# Antibody changes against a Mesorhizobium activator domain protein

The target is a bacterial transcriptional activator domain-containing protein from Mesorhizobium.

Target sequence: MDLAQRHDGLAGSLRGAESKLDMTKWPAPVVRMLLGDLTPEATLVAADDPDPAKKTGQACEVNFFTAELNRLQKHDDEALRLYRVALRDCPRTFVEYRAAGAALRALGVSP

Starting antibody Fv, numbered sequentially along each chain: VH: QVQLQQSGAELVRPGTSVKVSCKASGYTFTSSSTEWIKQRPGQGLEWIGVILSLYDYTNYNEKFRVKATLTADKSSSTAYMQLSSLTSDDSAVYFCARGGAAYWGQGTLVTVSA VL: DIVMTQAAPSVPVTPGESVSISCRSSKSLVSKNGDIQLFWFLQRPGQSPQVLIYRLSNRFSGVPDRFSGSGSGTAFTLRISRVEAEDVGVYYCMQRLEPPKTFGSGTRLEIK

A model of the two together, with the target as the first chain:
């Protein structure tokens, strides 16, 4: 699934994300996590891959969307921590990198 | 370059405990899981479990749930496996591996001798 | 637990020829994502295992194209064409579909 489609599906929130995603492909584990069907820990383990670029991108996505989940659940300290992990580890070309920076600013924290 | 460097060989007595270390370098330790694998001569490879230090998360093969305890030190990028109540069946080479299984430590020989 | 079976404990091969190593699983390894969660490793004498093939048929970086993986949901084959002396070692299949991760018993490749 491309990042734009996944971004749009996640903007539709936990309440409605399933209808727009191909559940047979990555990032289905992230969608399952957001629906509560998979823990963040298990999802990040599922992001493991021998291919370093795939591992890096998948881990980036998991960490960013776990931060989003924590923010929605009002766990702001954990959300902050995970947005900083995403800024550290996401490729600079990923939407999640930019979105993590914006989320930190919205929480009143400088990068 | 990704590297996992394990502690040296251990010769220990039955009934004691041993702790094996696995120091990671060349990647972000906290965002990658570390797995542990046992190899006895002639008995192949057995998965012990996984630790993910970002969440202090562990998941064990039930066979090893009492035998092994996995911990990690984020500041030193080091994973640990402690084996308790050692018997001769615990004599083996123990490997750590980065999640995804592309990168393995060199192995640590543990010999339990009466 | 998913049982991984490698029926042949060893396979002899003449250098330059091809060999196939078989592995079976007690349960389909097709994940909900459509990937087949089957891995192949080589352990050369005195060394750690090294990944050759991941998710059925993907060669890890640096693995020669004479190594290929194939199979269906429960039956898998590693093929090595033009076998070379450095291919000597024990080959393991492994499943990553469900914890605990489980390995086959290994198949030793012997040059002769």
């Amino acid at each position: 699934m491309d990042l734009a489609q996944r971004h749009d599906g996640l903007a539709g929130s936990l309440r409605g994300a399933e209808s727009k995603l191909d559940m047979t492909k990555w990032p289905a584990p992230v969608v399952r996590m957001l629906l509560g069907d998979l823990t963040p820990e298990a999802t990040l383990v599922a992001a493991d891959d021998p291919d370093p670029a795939k591992k890096t991108g998948q881990a980036c996505e998991v960490n960013f969307f776990t931060a989003e989940l924590n923010r929605l659940q009002k766990h702001d300290d954990e959300a902050l921590r995970l947005y900083r992990v995403a800024l550290r580890d996401c490729p600079r070309t990923f939407v999640e990198y930019r979105a993590a920076g914006a989320a930190l600013r919205a929480l009143g924290v400088s990068p | 370059q990704v590297q996992l460097q394990q502690s040296g060989a251990e010769l220990v007595r039955p009934g004691t405990s041993v702790k094996v270390s696995c120091k990671a370098s060349g990647y972000t330790f906290t965002s990658s899981s570390t797995e542990w694998i046992k190899q006895r001569p002639g008995q192949g490879l057995e998965w012990i479990g996984v630790i993910l230090s970002l969440y202090d998360y562990t998941n064990y093969n039930e066979k090893f749930r009492v035998k092994a305890t996995l911990t990690a030190d984020k500041s030193s990028s080091t994973a640990y496996m402690q084996l308790s109540s050692l018997t001769s069946d615990d004599s083996a080479v123990y490997f750590c591996a980065r999640g995804g299984a592309a990168y393995w430590g060199q192995g640590t020989l543990v010999t339990v001798s009466a | 637990d998913i049982v991984m079976t490698q029926a042949a404990p060893s396979v002899p091969v003449t250098p330059g020829e091809s060999v196939s190593i078989s592995c079976r699983s007690s349960k389909s390894l097709v994940s909900k994502n459509g990937d087949i969660q089957l891995f192949w490793f080589l352990q050369r004498p005195g060394q750690s295992p090294q990944v050759l093939i991941y998710r059925l048929s993907n060669r890890f970086s640096g693995v020669p194209d004479r190594f290929s993986g194939s199979g269906s949901g429960t039956a898998f084959t590693l093929r090595i064409s033009r076998v070379e002396a450095e291919d000597v070692g024990v080959y393991y299949c492994m499943q990553r579909l469900e914890p605990p991760k489980t390995f086959g018993s290994g198949t030793r490749l012997e040059i002769k």

All structures and binding effects here are computed rather than measured.

## Heavy threonine 30 to serine and tyrosine 57 to leucine

Heavy Thr30 in CDR-H1 hydrogen-bonds to target Arg88, and heavy Tyr57 in CDR-H2 rests against target Glu41 and Val45. Which way does predicted affinity move when both change?

Sharply downward, so the starting design remains the template. No reliable bound arrangement emerges. Leucine may cover the helix less well than a ring, but either change could be responsible.

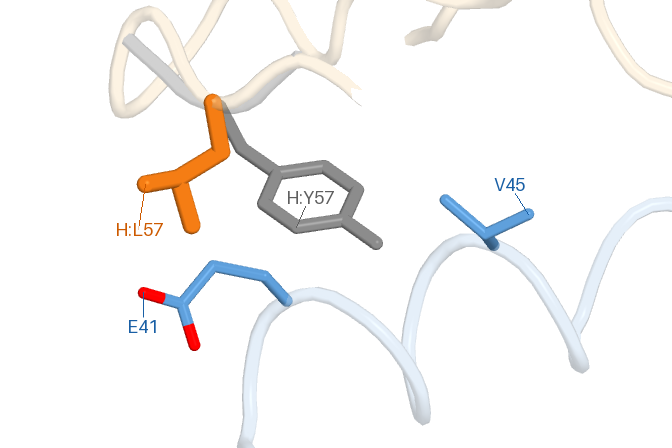
Heavy tyrosine 57 to leucine, overlaid on the earlier pose by target Glu41 and Val45, with the old side chain gray, the new orange and target residues blue. Throughout, dashed lines are the polar contacts of just the one model drawn; the text counts only contacts that most of the models share.

## Light phenylalanine 60 to leucine

Light Phe60 in CDR-L2 lies against target Pro50. Is the leucine candidate predicted to bind better?

No, comparably, and the template stays. Leucine still meets Pro50, while heavy Leu54 gains contact with target Leu82. A nonpolar side chain seems sufficient here, even without a ring.

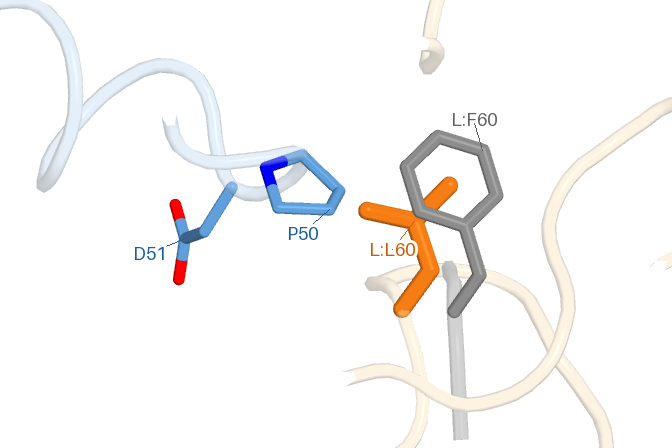
Light phenylalanine 60 to leucine, near target Pro50 and Asp51.

## Heavy threonine 28 to alanine

Heavy Thr28 in CDR-H1 touches and hydrogen-bonds to target Asp89. Does alanine make the modelled antibody stickier?

Yes, and this candidate becomes the template. Ala28 only grazes Asp89, heavy Ser31 trades its bond to target Arg88 for one to Asn63, and heavy Leu54 reaches target Leu82. The smaller residue may let the loop settle differently, though the contacts do not clearly explain the gain.

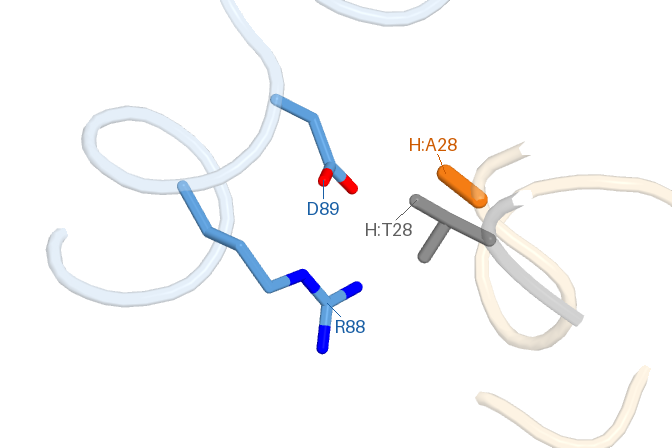
Heavy threonine 28 to alanine, near target Arg88 and Asp89.

## Heavy alanine 28 to threonine and light arginine 96 to tyrosine

Heavy Ala28 skims target Asp89, and light Arg96 in CDR-L3 hydrogen-bonds to the backbone of target Asp48. Is it true that changing both would impair predicted recognition?

It is, and neither change is kept. Thr28 regains its bond to Asp89, but Tyr96 finds no lasting partner. Undoing a helpful change and losing arginine's backbone bond probably both contribute.

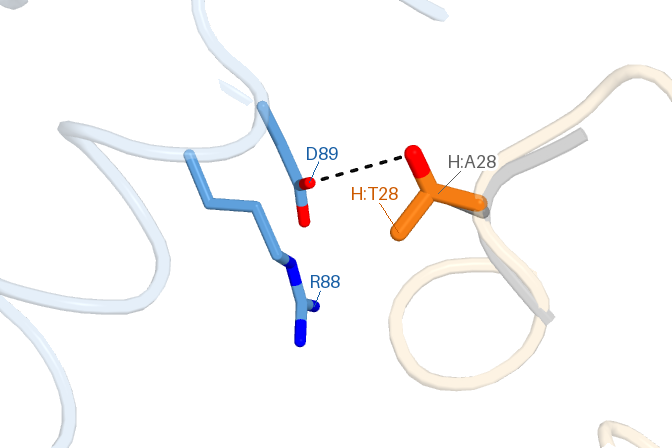
Heavy alanine 28 to threonine, near target Arg88 and Asp89.

## Heavy tyrosine 57 to lysine and light lysine 32 to glutamine

Heavy Tyr57 leans on target Glu41, and light Lys32 in CDR-L1 on target Arg32. Is computed binding worse or better with this pair?

Neither, so the template holds. Lys57 still touches Glu41, and Gln32 brushes target Met23 and Arg32. Heavy Tyr55 loses target Pro40, and light Arg96 loses its backbone bond. These losses may offset any relief from removing a positive charge beside Arg32.

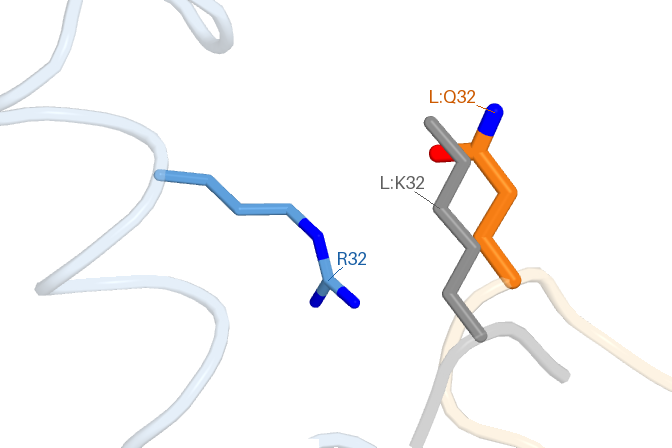
Light lysine 32 to glutamine, near target Arg32.

## Heavy glycine 99 to phenylalanine

Heavy Gly99 in CDR-H3 makes only slight contact with target Asp48. Where does phenylalanine take the expected affinity?

Far downward, and the change is dropped. The complex cannot be modelled with confidence. With these neighbours, the loop may be unable to accommodate a bulky ring.

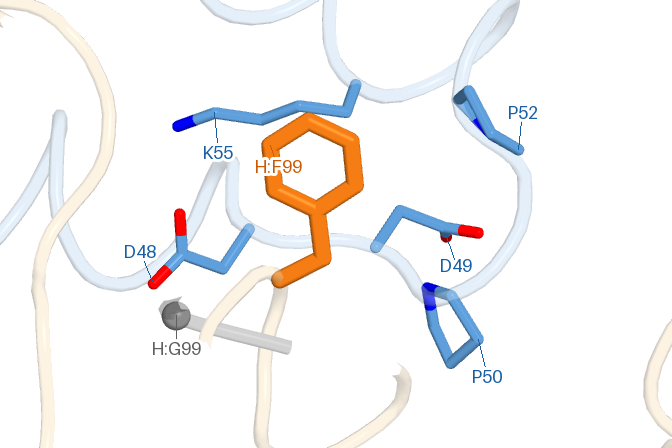
Heavy glycine 99 to phenylalanine, near target Asp48, Pro50, Pro52 and Lys55.

## Heavy leucine 54 to glutamine and light asparagine 33 to tyrosine

Heavy Leu54 in CDR-H2 touches target Leu82 and makes a backbone hydrogen bond to Arg81. Light Asn33 in CDR-L1 touches target Thr24 and hydrogen-bonds to Arg32. Is this candidate the better predicted binder?

No, it is worse and is set aside. Its placement is uncertain. Glutamine may suit Leu82 poorly, or tyrosine may crowd the target loop around Thr24.

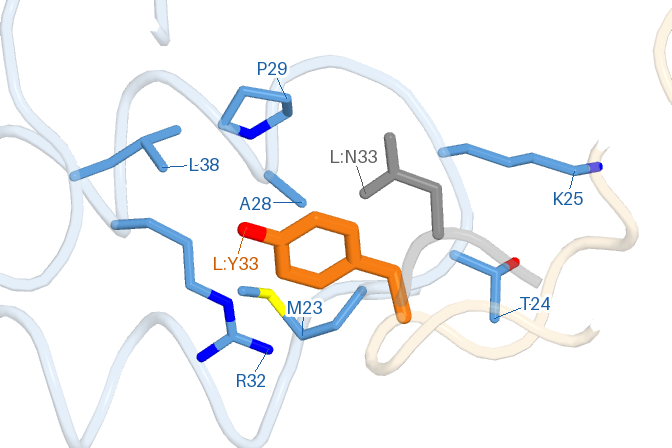
Light asparagine 33 to tyrosine, near target Thr24, Lys25, Pro29 and Arg32.

## Heavy glycine 100 to alanine and light asparagine 33 to aspartate

Heavy Gly100 in CDR-H3 grazes target Asp48, Asp49 and Pro50, while light Asn33 meets target Thr24 and Arg32. Is the antibody expected to be stickier with both replaced?

Yes, and both enter the template. Ala100 sits firmly against the same three residues, and heavy Arg98 bonds to the backbone of target Asp49. Asp33 forms a salt bridge with Arg32, touches target Pro29 and bonds backbone to backbone with Lys25. A gap-filling methyl and a complementary charge are both plausible causes.

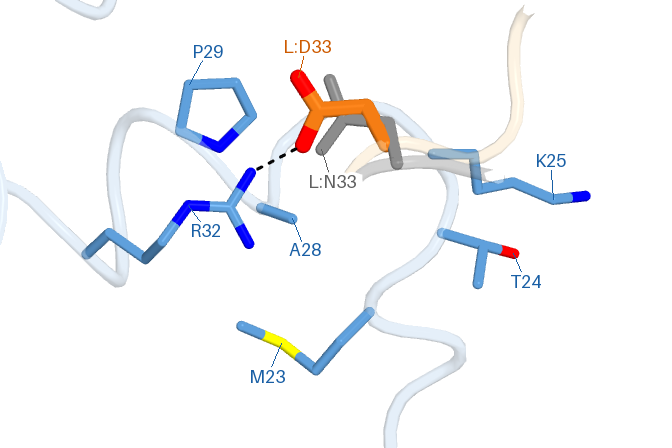
Light asparagine 33 to aspartate, near target Lys25, Pro29 and Arg32.

## Heavy serine 31 to phenylalanine and tyrosine 55 to valine

Heavy Ser31 in CDR-H1 hydrogen-bonds to target Asn63 and Asp89, with a backbone bond to Lys55. Heavy Tyr55 in CDR-H2 covers target Pro40 and Glu41. Would these changes impair modelled recognition?

Yes, severely, and both are discarded. No trustworthy complex results. Phenylalanine lacks serine's hydroxyl and valine lacks tyrosine's reach, so either could be costly.

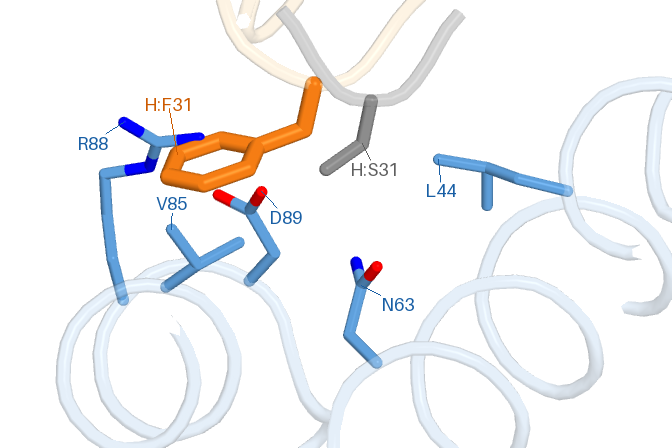
Heavy serine 31 to phenylalanine, overlaid on the earlier pose near target Asn63, Arg88 and Asp89.

## Heavy glycine 99 to phenylalanine, beside Ala100

Heavy Gly99 still just reaches target Asp48, but the template now carries heavy Ala100 and light Asp33. Is predicted binding worse or better with phenylalanine?

Worse, so glycine stays. The ring does settle against target Pro52 and Lys55, and Ala100 gains a backbone bond to Asp48, but heavy Arg98 loses its bond to Asp49. Fitting the ring may cost more than its contacts return.

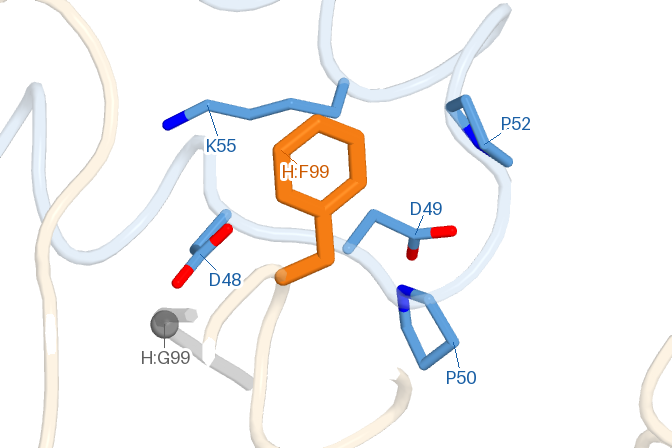
Heavy glycine 99 to phenylalanine, near target Asp48, Asp49, Pro52 and Lys55.

## Heavy serine 32 to glycine and light arginine 55 to phenylalanine

Heavy Ser32 in CDR-H1 brushes target Asp48 and Lys55. Light Arg55 in CDR-L2 forms a salt bridge with target Asp49 but lies near the like-charged Lys54. How does computed affinity move?

It stays about level, and the template is unchanged. Gly32 keeps its faint contacts, and Phe55 skims target Asp49 and Pro50. Heavy Tyr103 bonds to the Pro50 backbone as heavy Arg98 releases Asp49. Losing an attraction and a repulsion together may roughly cancel.

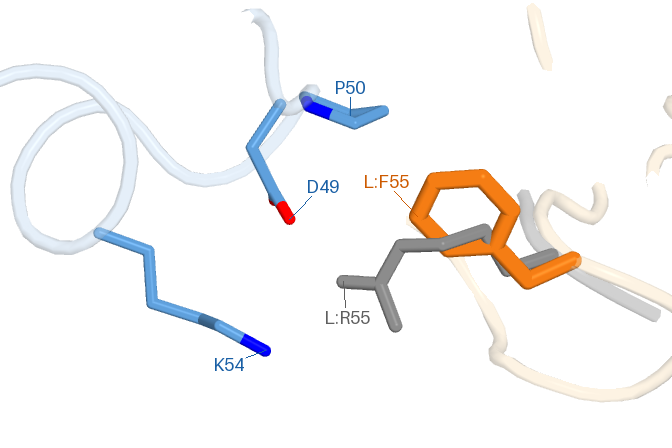
Light arginine 55 to phenylalanine, near target Asp49, Pro50 and Lys54.

## Heavy tyrosine 57 to leucine and light tyrosine 54 to arginine

Heavy Tyr57 touches target Glu41, and light Tyr54, a framework residue, rests on target Pro50. Is this candidate predicted to bind better?

No, far worse, and it is not kept. Its binding position is unresolved. Arginine may be a poor substitute for a ring against proline, though Leu57 has now appeared in two much weaker predictions and is also suspect.

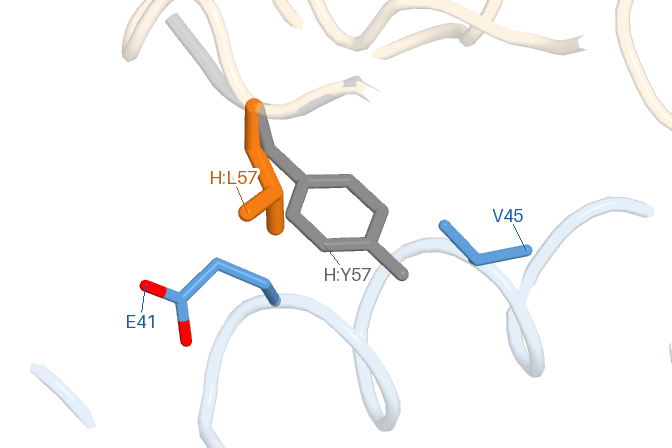
Heavy tyrosine 57 to leucine, overlaid on the earlier pose near target Glu41 and Val45.

## Heavy serine 33 to proline and glycine 99 to phenylalanine

Heavy Ser33 in CDR-H1 hydrogen-bonds to target Asp48, which heavy Gly99 only grazes. Does this pair make the modelled antibody stickier?

Yes, and both join the template. Pro33 nestles against target Val45 and Asp48, and Phe99 against Pro52 and Lys55. Heavy Ala100 again gains its backbone bond while heavy Arg98 loses its own. Phe99 alone lowered the prediction on this same template, so proline makes the difference, perhaps through added packing or a stiffer loop. Whether proline would help alone is untested.

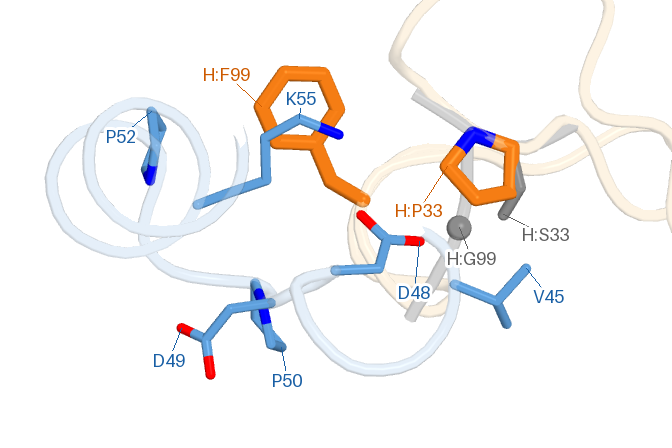
Heavy serine 33 to proline and glycine 99 to phenylalanine, with the old binder overlaid on the new pose near target Val45, Asp48, Pro52 and Lys55.

## Heavy phenylalanine 99 to lysine and alanine 100 to lysine

Heavy Phe99 lies on target Pro52 and Lys55. Heavy Ala100 fits against target Asp48, Asp49 and Pro50, with a backbone bond to Asp48. Would two lysines impair predicted recognition?

Yes, greatly, so the template stands. No dependable pose appears. Despite the nearby aspartates, long charged side chains probably fit this closely packed spot poorly.

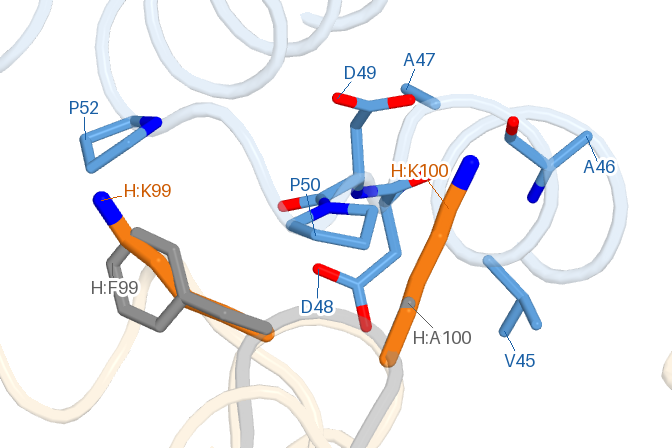
Heavy phenylalanine 99 and alanine 100 to lysine, overlaid on the earlier pose near target Asp48, Asp49, Pro50 and Pro52.

## Heavy serine 32 to tyrosine and tyrosine 55 to glutamate

Heavy Ser32 now hydrogen-bonds to target Lys55, and heavy Tyr55 covers target Pro40 and Glu41. Is expected binding worse or better with both changed?

Much worse, and neither is retained. The model cannot place this candidate reliably. Tyrosine may be too large at 32, or glutamate may be repelled by Glu41.

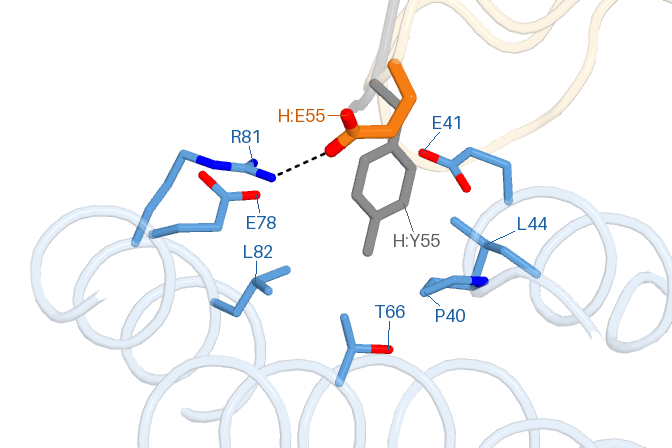
Heavy tyrosine 55 to glutamate, near target Pro40, Glu41 and Arg81.

## What does this target want from a binder?

The best design carries heavy Ala28, Pro33, Phe99 and Ala100 with light Asp33. It is predicted to bind far better than the start, with a moderately confident interface.

Final sequence: VH: QVQLQQSGAELVRPGTSVKVSCKASGYAFTSSPTEWIKQRPGQGLEWIGVILSLYDYTNYNEKFRVKATLTADKSSSTAYMQLSSLTSDDSAVYFCARFAAAYWGQGTLVTVSA VL: DIVMTQAAPSVPVTPGESVSISCRSSKSLVSKDGDIQLFWFLQRPGQSPQVLIYRLSNRFSGVPDRFSGSGSGTAFTLRISRVEAEDVGVYYCMQRLEPPKTFGSGTRLEIK

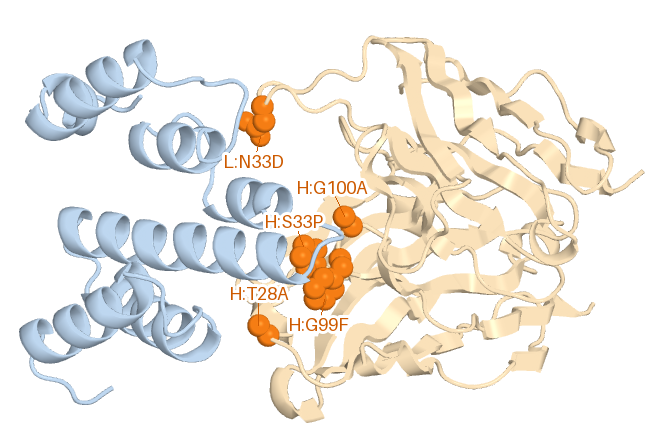
The final complex, with the target pale blue, the binder pale orange and side chains that differ from the start as orange spheres.

The predictions favor close, largely nonpolar packing around the target loop from Asp48 to Pro52. Heavy Ala100 and Ala102 and light Phe39, Tyr54 and Phe60 surround Pro50, with leucine also acceptable at light 60. Heavy Phe99 is favored only alongside heavy Pro33. Light Arg96 bonds to the target backbone, and an acidic residue at light 33 complements target Arg32.

Along the target helices, the favored design keeps small hydroxyl side chains at heavy 30 to 32, alanine at 28, leucines at 52 and 54, and tyrosines at 55 and 57, though lysine at 57 is tolerated in one pairing.

The predictions discourage lysines at heavy 99 and 100 together, bulky rings at heavy 31, heavy 32 or light 33, leucine at heavy 57, and replacing heavy Tyr55 or light Tyr54. These warnings come from paired changes, so each is tentative for any single position.